# Substitution by substitution: an antibody Fv against a Streptomyces winged helix protein

The starting design was an antibody Fv set against a winged helix-turn-helix domain-containing protein from Streptomyces, or possibly one domain of it.

Target: MQETVRRPGRPRDPRVIARDETIYQLIADGRRTRSELAACTGLDRTAVQLSCQRLHRAGRIRQCLVNGSVSWSVADGTPCP

Starting design: VH: QVQLVQSGAEVKKPGSSVKVSCKASGGSITSFATSWVRQAPGQGLEWMGWIVTLLGYTNYAQKFQGRVIITADESSNTAYMELNSLKSEDTAVYYCAKKDLPLLRSSSRKSINGLDIWGQGTMVTVSS VL: DIVLTQTPLSLPVSLGDQASISCRSSQSVNLSDGYNVLHWYLQKPGQSPKLLIYKISNRLSGVPDRFSGSGSGTDFTLKISRVEAEDLGVYFCSQQDSNNKITFGAGTKLELK

Backbone model:
């Protein structure tokens, strides 16, 4: 991915914000894995992972491990599926 | 139905650049990814990259990384492919093509996920 | 990078013959997350390619039922049960990897004997 290396003190790129919000919405709609999210968005797996990491650090999504694989869920206080 | 109409044929000298346009009608370029595929005379198809316009995201084939720039202008509903530092082996027909993405279809989980609509092609000839 | 190997590269036929075109992928397809995006295209001389079969076996609307796609893992096949003149041209398989990069096979030219 060549889109962003976020610099300290700069506003986030609006297109990166749009990607993060799109990824959040897909997770809220039940998409769980990096592969599903890549397929839905056209982003590569690295770009999806970076969006998920940002959403995770912001407390909006949580990581669930399902059979040793990463699965993402909205951070709404419910148990992992 | 979406239609894609490309700019006309171009003749270029080695070392120059070319920018091919792909104007969409019957749908917004924010509703799909726009892919670029080229075909040298008598040869097969070679994917160059695409843009997911809504997300401002470009994905390039490794072979073209650093030489190709794919952009889109929502106000004119037009995607562009620019290829720099042209060589004779860049002589080819350049196609744009539409790919649906599930994120942009609120009612459908049935994505074709192939390149279902193609432009007519733009011949680019690189000769001295 | 995925490499798609098509065989044969040239397939001479008579009208009415059954034709079979193979596409072998360098990556094994794992269907656990639904990520198999192998497609078949036909290109006639002087025309843009046209999508025929998407996701291995689904015919695009308007594609005759004499076309069928099949396969799994690394091996995929396009069959034409009875070749008609309008079917002549070059057939390409394509596959999308997990980073959404697209690869095409080299093509199979279906032509009259």
């Amino acid at each position: 991915m060549q889109e962003t290396v976020r610099r300290p003190g700069r506003p986030r790129d609006p297109r990166v914000i749009a990607r993060d919000e799109t990824i959040y919405q897909l997770i809220a709609d039940g998409r769980r894995t990096r592969s599903e999210l890549a397929a839905c968005t056209g982003l590569d797996r690295t770009a999806v992972q970076l969006s998920c990491q940002r959403l995770h650090r912001a407390g909006r999504i949580r990581q669930c491990l399902v059979n040793g694989s990463v699965s993402w869920s909205v951070a709404d206080g419910t148990p992992c599926p | 139905q979406v239609q894609l109409v490309q700019s006309g044929a171009e003749v270029k000298k080695p070392g120059s650049s070319v920018k091919v346009s792909c104007k969409a009608s019957g749908g917004s370029i924010t509703s799909f990814a726009t892919s670029w595929v080229r075909q040298a005379p008598g040869q097969g198809l070679e994917w160059m990259g695409w843009i997911v316009t809504l997300l401002g995201y470009t994905n390039y084939a490794q072979k073209f990384q650093g030489r190709v720039i794919i952009t889109a202008d929502e106000s004119s509903n037009t995607a562009y492919m620019e290829l720099n530092s042209l060589k004779s082996e860049d002589t080819a027909v350049y196609y744009c093509a539409k790919k649906d993405l599930p994120l942009l279809r609120s009612s459908s989980r049935k994505s074709i996920n192939g390149l279902d609509i193609w432009g007519q092609g733009t011949m680019v000839t690189v000769s001295s | 990078d995925i490499v798609l190997t098509q065989t044969p590269l040239s397939l001479p036929v008579s009208l009415g013959d059954q034709a079979s075109i193979s596409c072998r992928s360098s990556q094994s397809v794992n269907l656990s997350d639904g990520y198999n995006v192998l497609h078949w295209y036909l290109q006639k001389p002087g025309q843009s390619p046209k999508l025929l079969i998407y996701k291995i076996s689904n015919r695009l609307s308007g594609v005759p039922d004499r076309f069928s796609g099949s396969g799994s893992g690394t091996d995929f096949t396009l069959k034409i049960s009875r070749v008609e003149a309008e079917d002549l041209g070059v057939y390409f398989c394509s596959q999308q990897d997990s980073n959404n990069k697209i690869t095409f096979g080299a093509g199979t030219k279906l032509e009259l004997k």

Numbering runs sequentially along each chain. Binder residues are marked VH or VL, and unmarked residues belong to the target. All structures and outcomes here are model predictions, so experiments could show different effects on binding.

The Fv sat over the end of a target helix and the loop that follows it. In CDR-H2, VH W50 touched G42, VH L55 lay against A18, R19 and L43, and VH Y57 hydrogen-bonded to D44. CDR-H3 reached T22, C40 and T41, while CDR-L3 met the target backbone at A38, G42, L43 and R45.

## 1. VL N30D and VL N99D

This pair came out ahead of the starting design in the prediction. VL N99 had rested against D44 and hydrogen-bonded to the R45 backbone. Aspartate kept both interactions and added packing and a salt bridge with R45. Since VL position 30 had no lasting target contact in either form, the new charge pairing is the likelier cause, though it was not isolated. Both substitutions were carried forward.

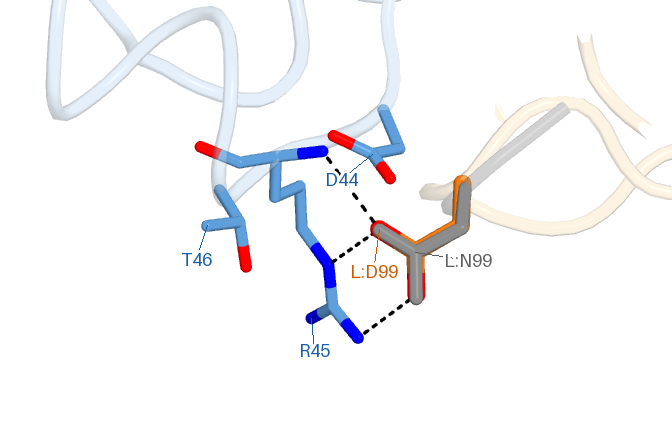
VL N99D is shown with D44, R45 and T46, with the old side chain gray, the new one orange and target residues blue. Throughout, dashed lines are the polar contacts of just the one model drawn; the description keeps to bonds found in a majority of the models.

## 2. VH R105Y and VH S108D

These CDR-H3 substitutions left the prediction about level with the best design so far. VH position 105 made no consistent contact before or after, and VH D108 gave up the serine's faint contact with R31 and C40. Both positions seemed peripheral, and neither substitution was kept.

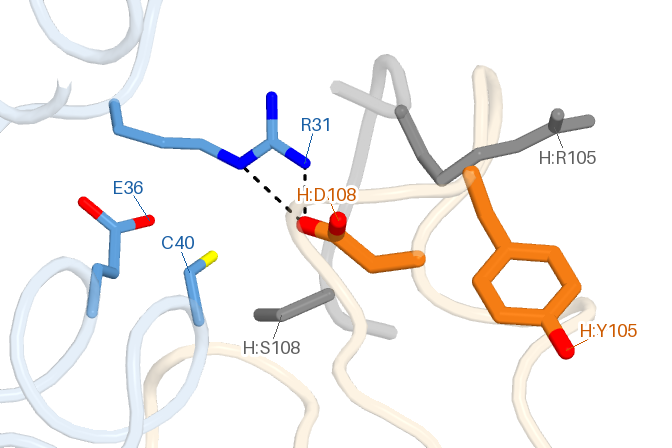
VH S108D and VH R105Y are shown with R31, E36 and C40.

## 3. VL D99E

Lengthening this acidic side chain was predicted to destabilize the complex, so the aspartate stayed. Glutamate retained the packing and the hydrogen bond to the R45 backbone, but lost the salt bridge and brought its charge close to D44. Where opposite target charges are neighbors, one extra methylene can apparently trade attraction for repulsion.

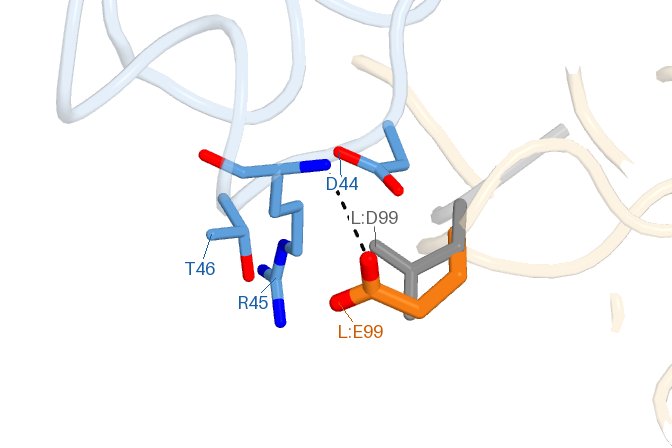
VL D99E is shown beside D44, R45 and T46.

## 4. VH Y57M and VL N100L

The pair fell far behind in the prediction and was dropped. VH Y57 had hydrogen-bonded to D44, and VL N100 to the backbone of A38, G42 and L43. Methionine and leucine side chains are poorly suited to replacing such bonds. The variant could not be placed reliably on the target, however, so its contacts were unknown and neither substitution could be singled out.

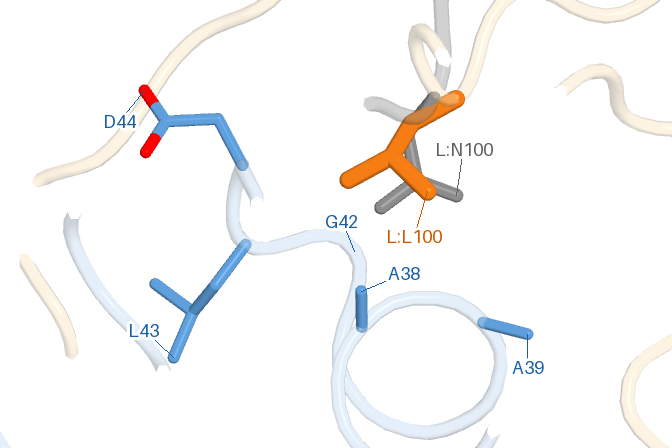
VL N100L is shown with A38, A39, G42, L43 and D44.

## 5. VH L55T and VL Y35F

A large destabilization was predicted for this combination, and it was discarded. VH L55 had nestled among R19, T22, T41 and L43, while VL Y35 lay against E36 and A39. Threonine offers less nonpolar reach than leucine, and phenylalanine lacks tyrosine's hydroxyl. Either difference might have mattered, but no trustworthy binding arrangement emerged to distinguish them.

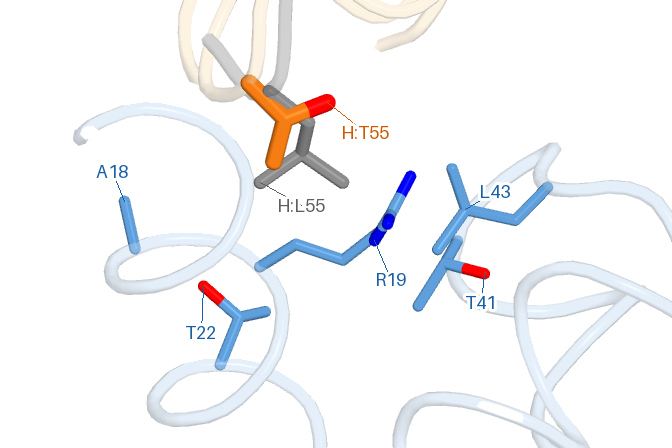
VH L55T is shown among A18, R19, T22, T41 and L43.

## 6. VH L103F

Phenylalanine here was predicted to stabilize the complex. The leucine had contacted C40 and T41. The larger ring also reached T22 and L26, and the residue's backbone formed a hydrogen bond with that of C40. Although VH L55 lost T22 and T41 while gaining A18, fuller coverage of this fairly nonpolar patch between helices probably outweighed the rearrangement. VH F103 joined the best design so far.

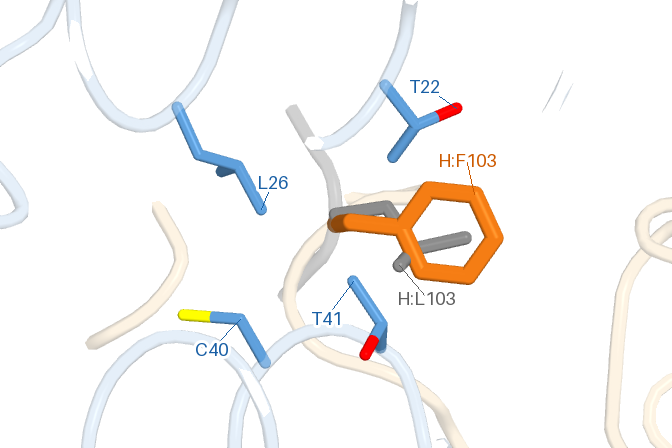
VH L103F is shown against T22, L26, C40 and T41.

## 7. VH S111I, VL N36G and VL N100L

Together these came out far behind in the prediction, and none was retained. VH position 111 and VL position 36 had no regular target contact in either design. VL L100 lay against A38, G42, L43 and D44 without the asparagine's hydrogen bonds, and neighboring VL D99 lost its packing and its bond to the R45 backbone. Disruption of CDR-L3 is a plausible explanation, although the other substitutions could have altered loop shapes.

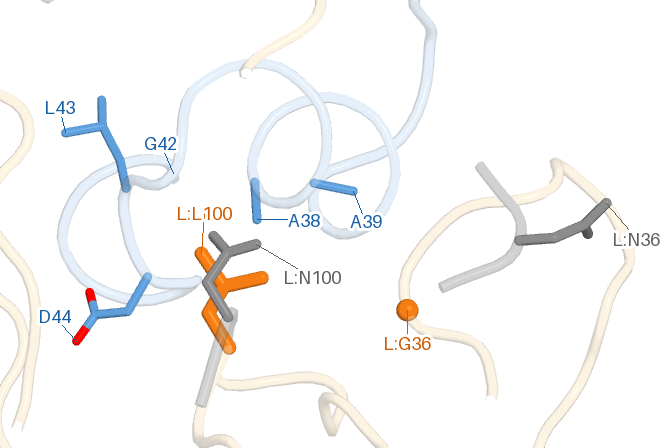
VL N100L and VL N36G are shown with A38, A39, G42, L43 and D44.

## 8. VL S98Q and VL D99L

The prediction had this pair strongly destabilizing the complex, so it was set aside. VL S98 had hydrogen-bonded to R45, whereas glutamine only brushed it. Leucine lost all of VL D99's stable contacts, including the salt bridge. Releasing R45 at both positions probably accounted for the decline.

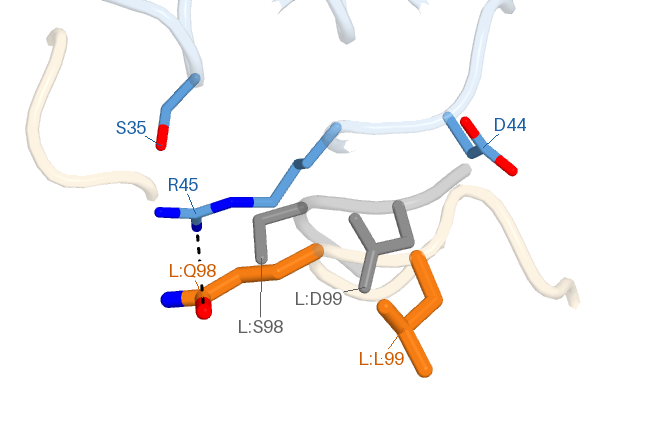
VL D99L and VL S98Q are shown near S35, D44 and R45.

## 9. VH Y57I, VL S98E and VL D99Q

This variant finished far behind in the prediction and was not kept. VH I57 still touched R19 and L43 but lost D44 and A47. VL E98 formed a salt bridge with R45, while VL Q99 made no lasting contact. The Fv also shifted, and VH F103 lost C40 and T41. Supplying an acid from the adjacent position was evidently insufficient to offset these combined losses.

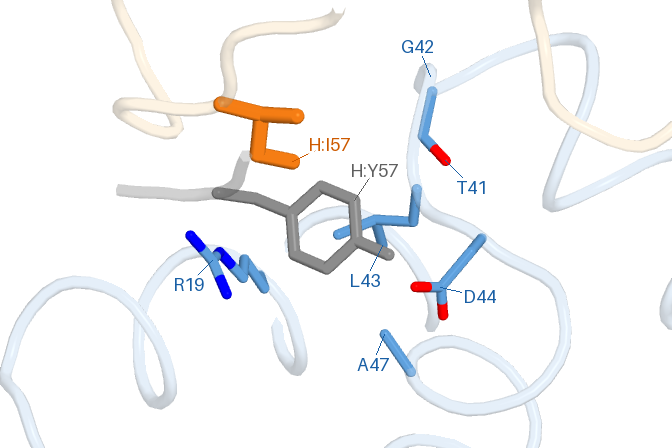
VH Y57I is shown with R19, T41, G42, L43, D44 and A47.

## 10. VH W50R and VL Y35N

Predicted stability was essentially unchanged, and the best design so far stood. VH W50 had hydrogen-bonded to the G42 backbone, while arginine only grazed that residue. VL Y35 had bonded to R31 and touched A39 and C40, while asparagine kept just a faint contact with A39. VH Y57 also lost its bond to the D44 backbone. The contacts do not explain why so much could be lost at so little cost.

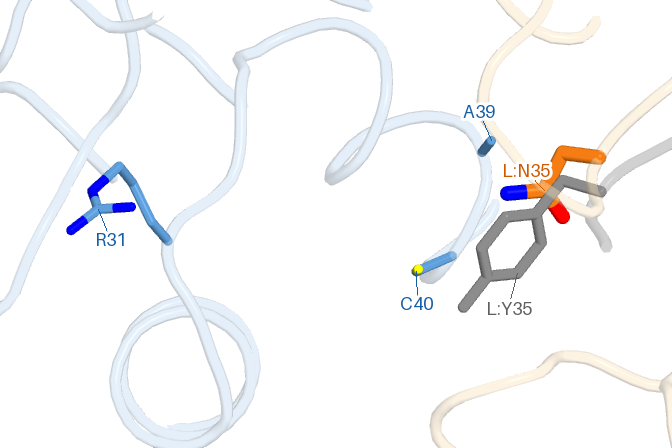
VL Y35N is shown with R31, A39 and C40.

## 11. VL D33E, VL Y35K and VL N100H

These substitutions came out behind in the prediction and were dropped. VL E33 gained a salt bridge with R31, but VL K35 lost the tyrosine's contacts, and VL S98 lost its hydrogen bond to R45. VL H100 still bonded to the backbone of A38 and L43, though no longer to G42. Histidine may have been an incomplete stand-in for asparagine, but its effect was not separated from the others.

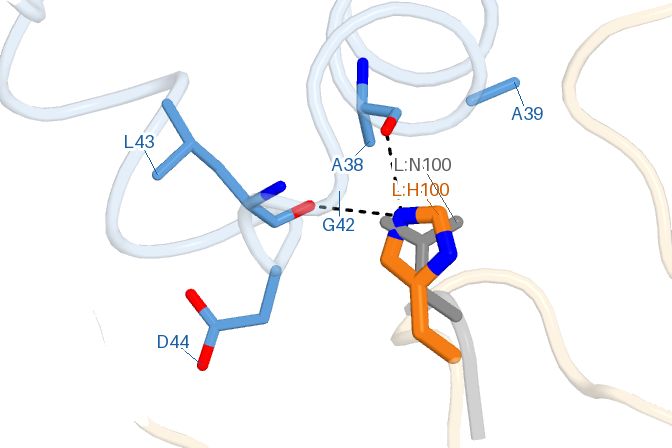
VL N100H is shown with A38, A39, G42, L43 and D44.

## 12. VL L60F, VL Q96R and VL S98G

The combination came out ahead in the prediction, and all of it was carried forward. VL R96 reached A39, which the glutamine had not, and VL D33 also settled against A39. VL G98 gave up the serine's hydrogen bond to R45, while VL position 60 stayed away from the target. Glycine may have let the loop sit more comfortably, but no single substitution can take the credit.

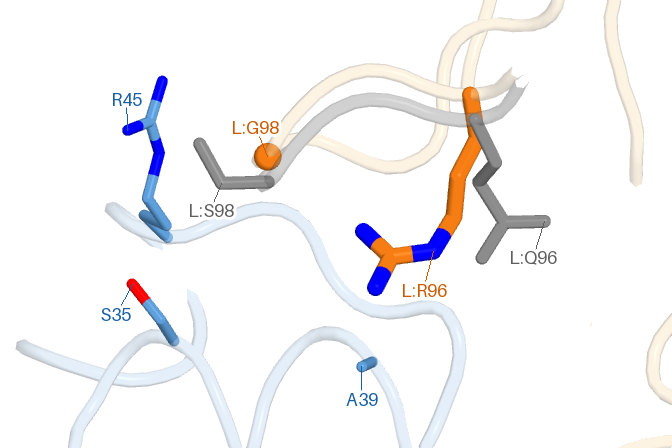
VL S98G and VL Q96R are shown with S35, A39 and R45.

## 13. VL N100S

On its own, serine was predicted to destabilize the complex, and the asparagine was retained. The smaller side chain bonded to the backbone of A38 and L43 but, like histidine earlier, missed the bond to G42. VL D33 and VL Y35 also lost contact with A39. VH W50 gained a hydrogen bond to the G42 backbone, which apparently did not compensate.

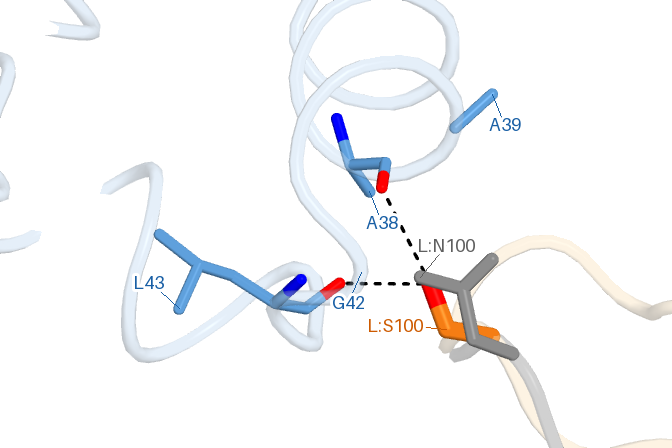
VL N100S is shown beside A38, A39, G42 and L43.

## 14. VL N100K

Lysine put the design far behind in the prediction and was not adopted. The hydrogen bonds to A38, G42 and L43 vanished, leaving only a glancing contact with D44, and VL Y35 lost its bond to R31. Lysine can donate hydrogen bonds, but its long, charged side chain seemed unable to occupy the site that held the compact amide.

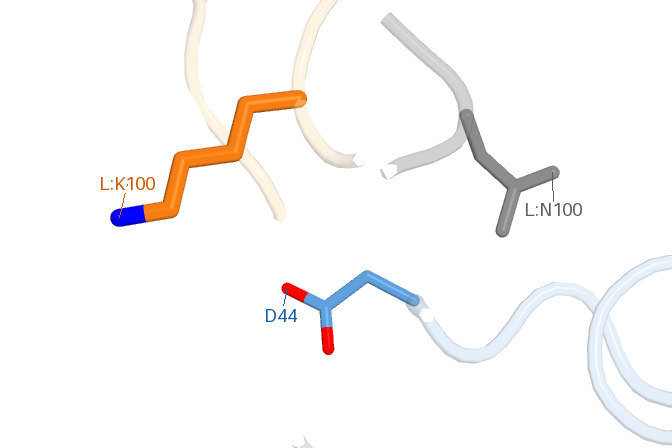
VL N100K is shown with D44, with the old binder overlaid on the new pose.

## 15. VH L54F

This substitution came out neither ahead nor behind in the prediction, so leucine stayed. VH L54 had skimmed A18, and phenylalanine skimmed both A18 and T22. Unlike at VH position 103, the ring found no close packing, which probably explains why added bulk brought no benefit.

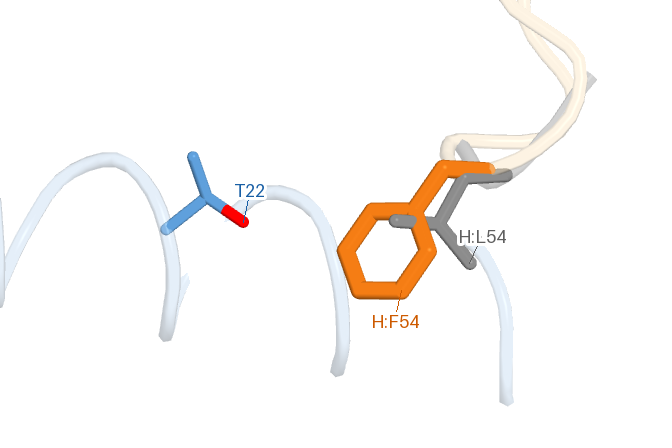
VH L54F is shown near T22.

## 16. VH T53L

The predicted complex was about as stable with leucine as with threonine, and the substitution was not kept. Threonine had made no regular contact, and leucine only just reached R15. Elsewhere, VH W50 gained a bond to the G42 backbone and VH L55 lost A18, small adjustments that may have canceled out.

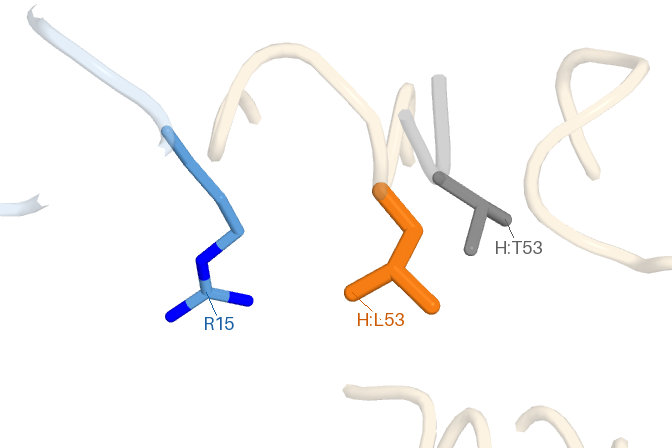
VH T53L is shown near R15.

## 17. VH Y57K

Lysine drew roughly level with tyrosine in the prediction, leaving the best design so far in place. It preserved packing with R19, L43 and A47 but lost the hydrogen bonds to D44. Meanwhile, R15 gained a hydrogen bond with the VH L54 backbone and a salt bridge with VH E74, perhaps offsetting that loss. Tyrosine therefore appeared replaceable, which cautions against blaming its removal alone for steps 4 and 9.

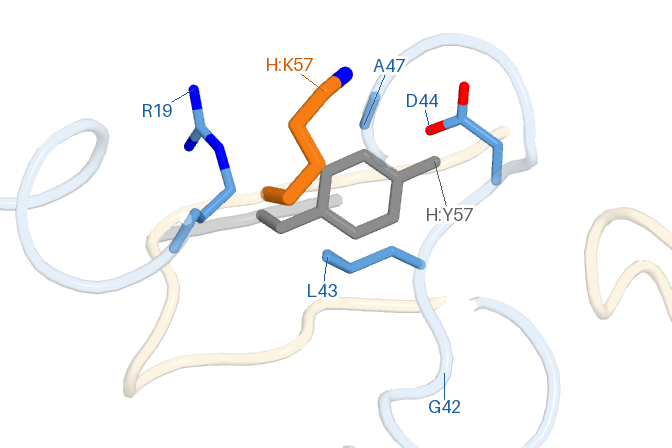
VH Y57K is shown with R19, G42, L43, D44 and A47.

## 18. VL N100L

Tested alone, this substitution was predicted to destabilize the complex and was discarded. Leucine touched A38 and G42 but made none of the asparagine's hydrogen bonds, and VL D99 came unfavorably close to the like charge of D44. This supported a role for VL N100L in steps 4 and 7, although those losses were larger and arose in different backgrounds.

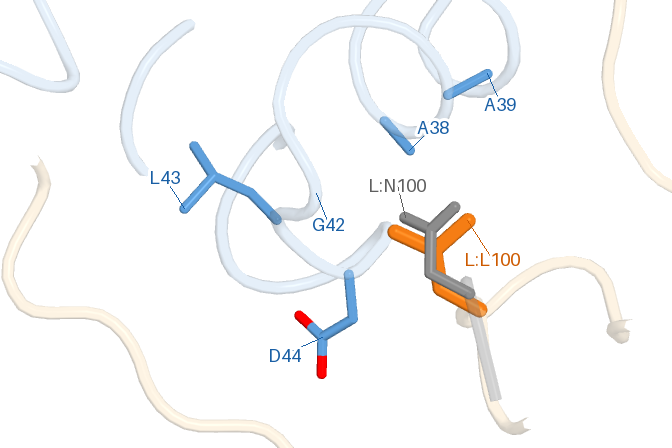
VL N100L is shown alongside A38, A39, G42, L43 and D44.

## The final design and what the target favors

The best design overall came from step 12 and carried VH L103F with VL N30D, L60F, Q96R, S98G and N99D. It came out far ahead of the start in the prediction, with moderate confidence in the modelled interface.

Final design: VH: QVQLVQSGAEVKKPGSSVKVSCKASGGSITSFATSWVRQAPGQGLEWMGWIVTLLGYTNYAQKFQGRVIITADESSNTAYMELNSLKSEDTAVYYCAKKDLPFLRSSSRKSINGLDIWGQGTMVTVSS VL: DIVLTQTPLSLPVSLGDQASISCRSSQSVDLSDGYNVLHWYLQKPGQSPKLLIYKISNRFSGVPDRFSGSGSGTDFTLKISRVEAEDLGVYFCSQRDGDNKITFGAGTKLELK

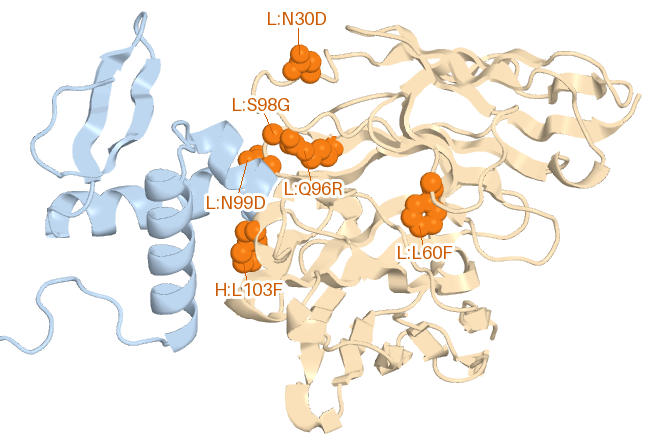
The whole final complex is shown with the target pale blue, the binder pale orange and the side chains that differ from the start as orange spheres.

The predictions favor asparagine at VL position 100, where a compact amide can bond to the backbone of A38, G42 and L43. Serine, leucine and lysine each did worse there. At VL position 99 they favor aspartate, whose short side chain pairs with R45 without crowding D44. At VH position 103 they favor phenylalanine over leucine for covering T22, L26, C40 and T41.

More tentatively, they support keeping leucine at VH position 55 and retaining VL R96 with VL G98, all of which were tested only in combinations. VH position 57 accepted tyrosine or lysine, both long enough to reach R19, L43 and A47. Extra bulk at VH positions 53 and 54 brought no predicted gain. Above all, the predictions argue against giving up the hydrogen bonds to the target backbone around G42, loosening the hold of VL D99 on R45, or pushing a negative charge toward D44.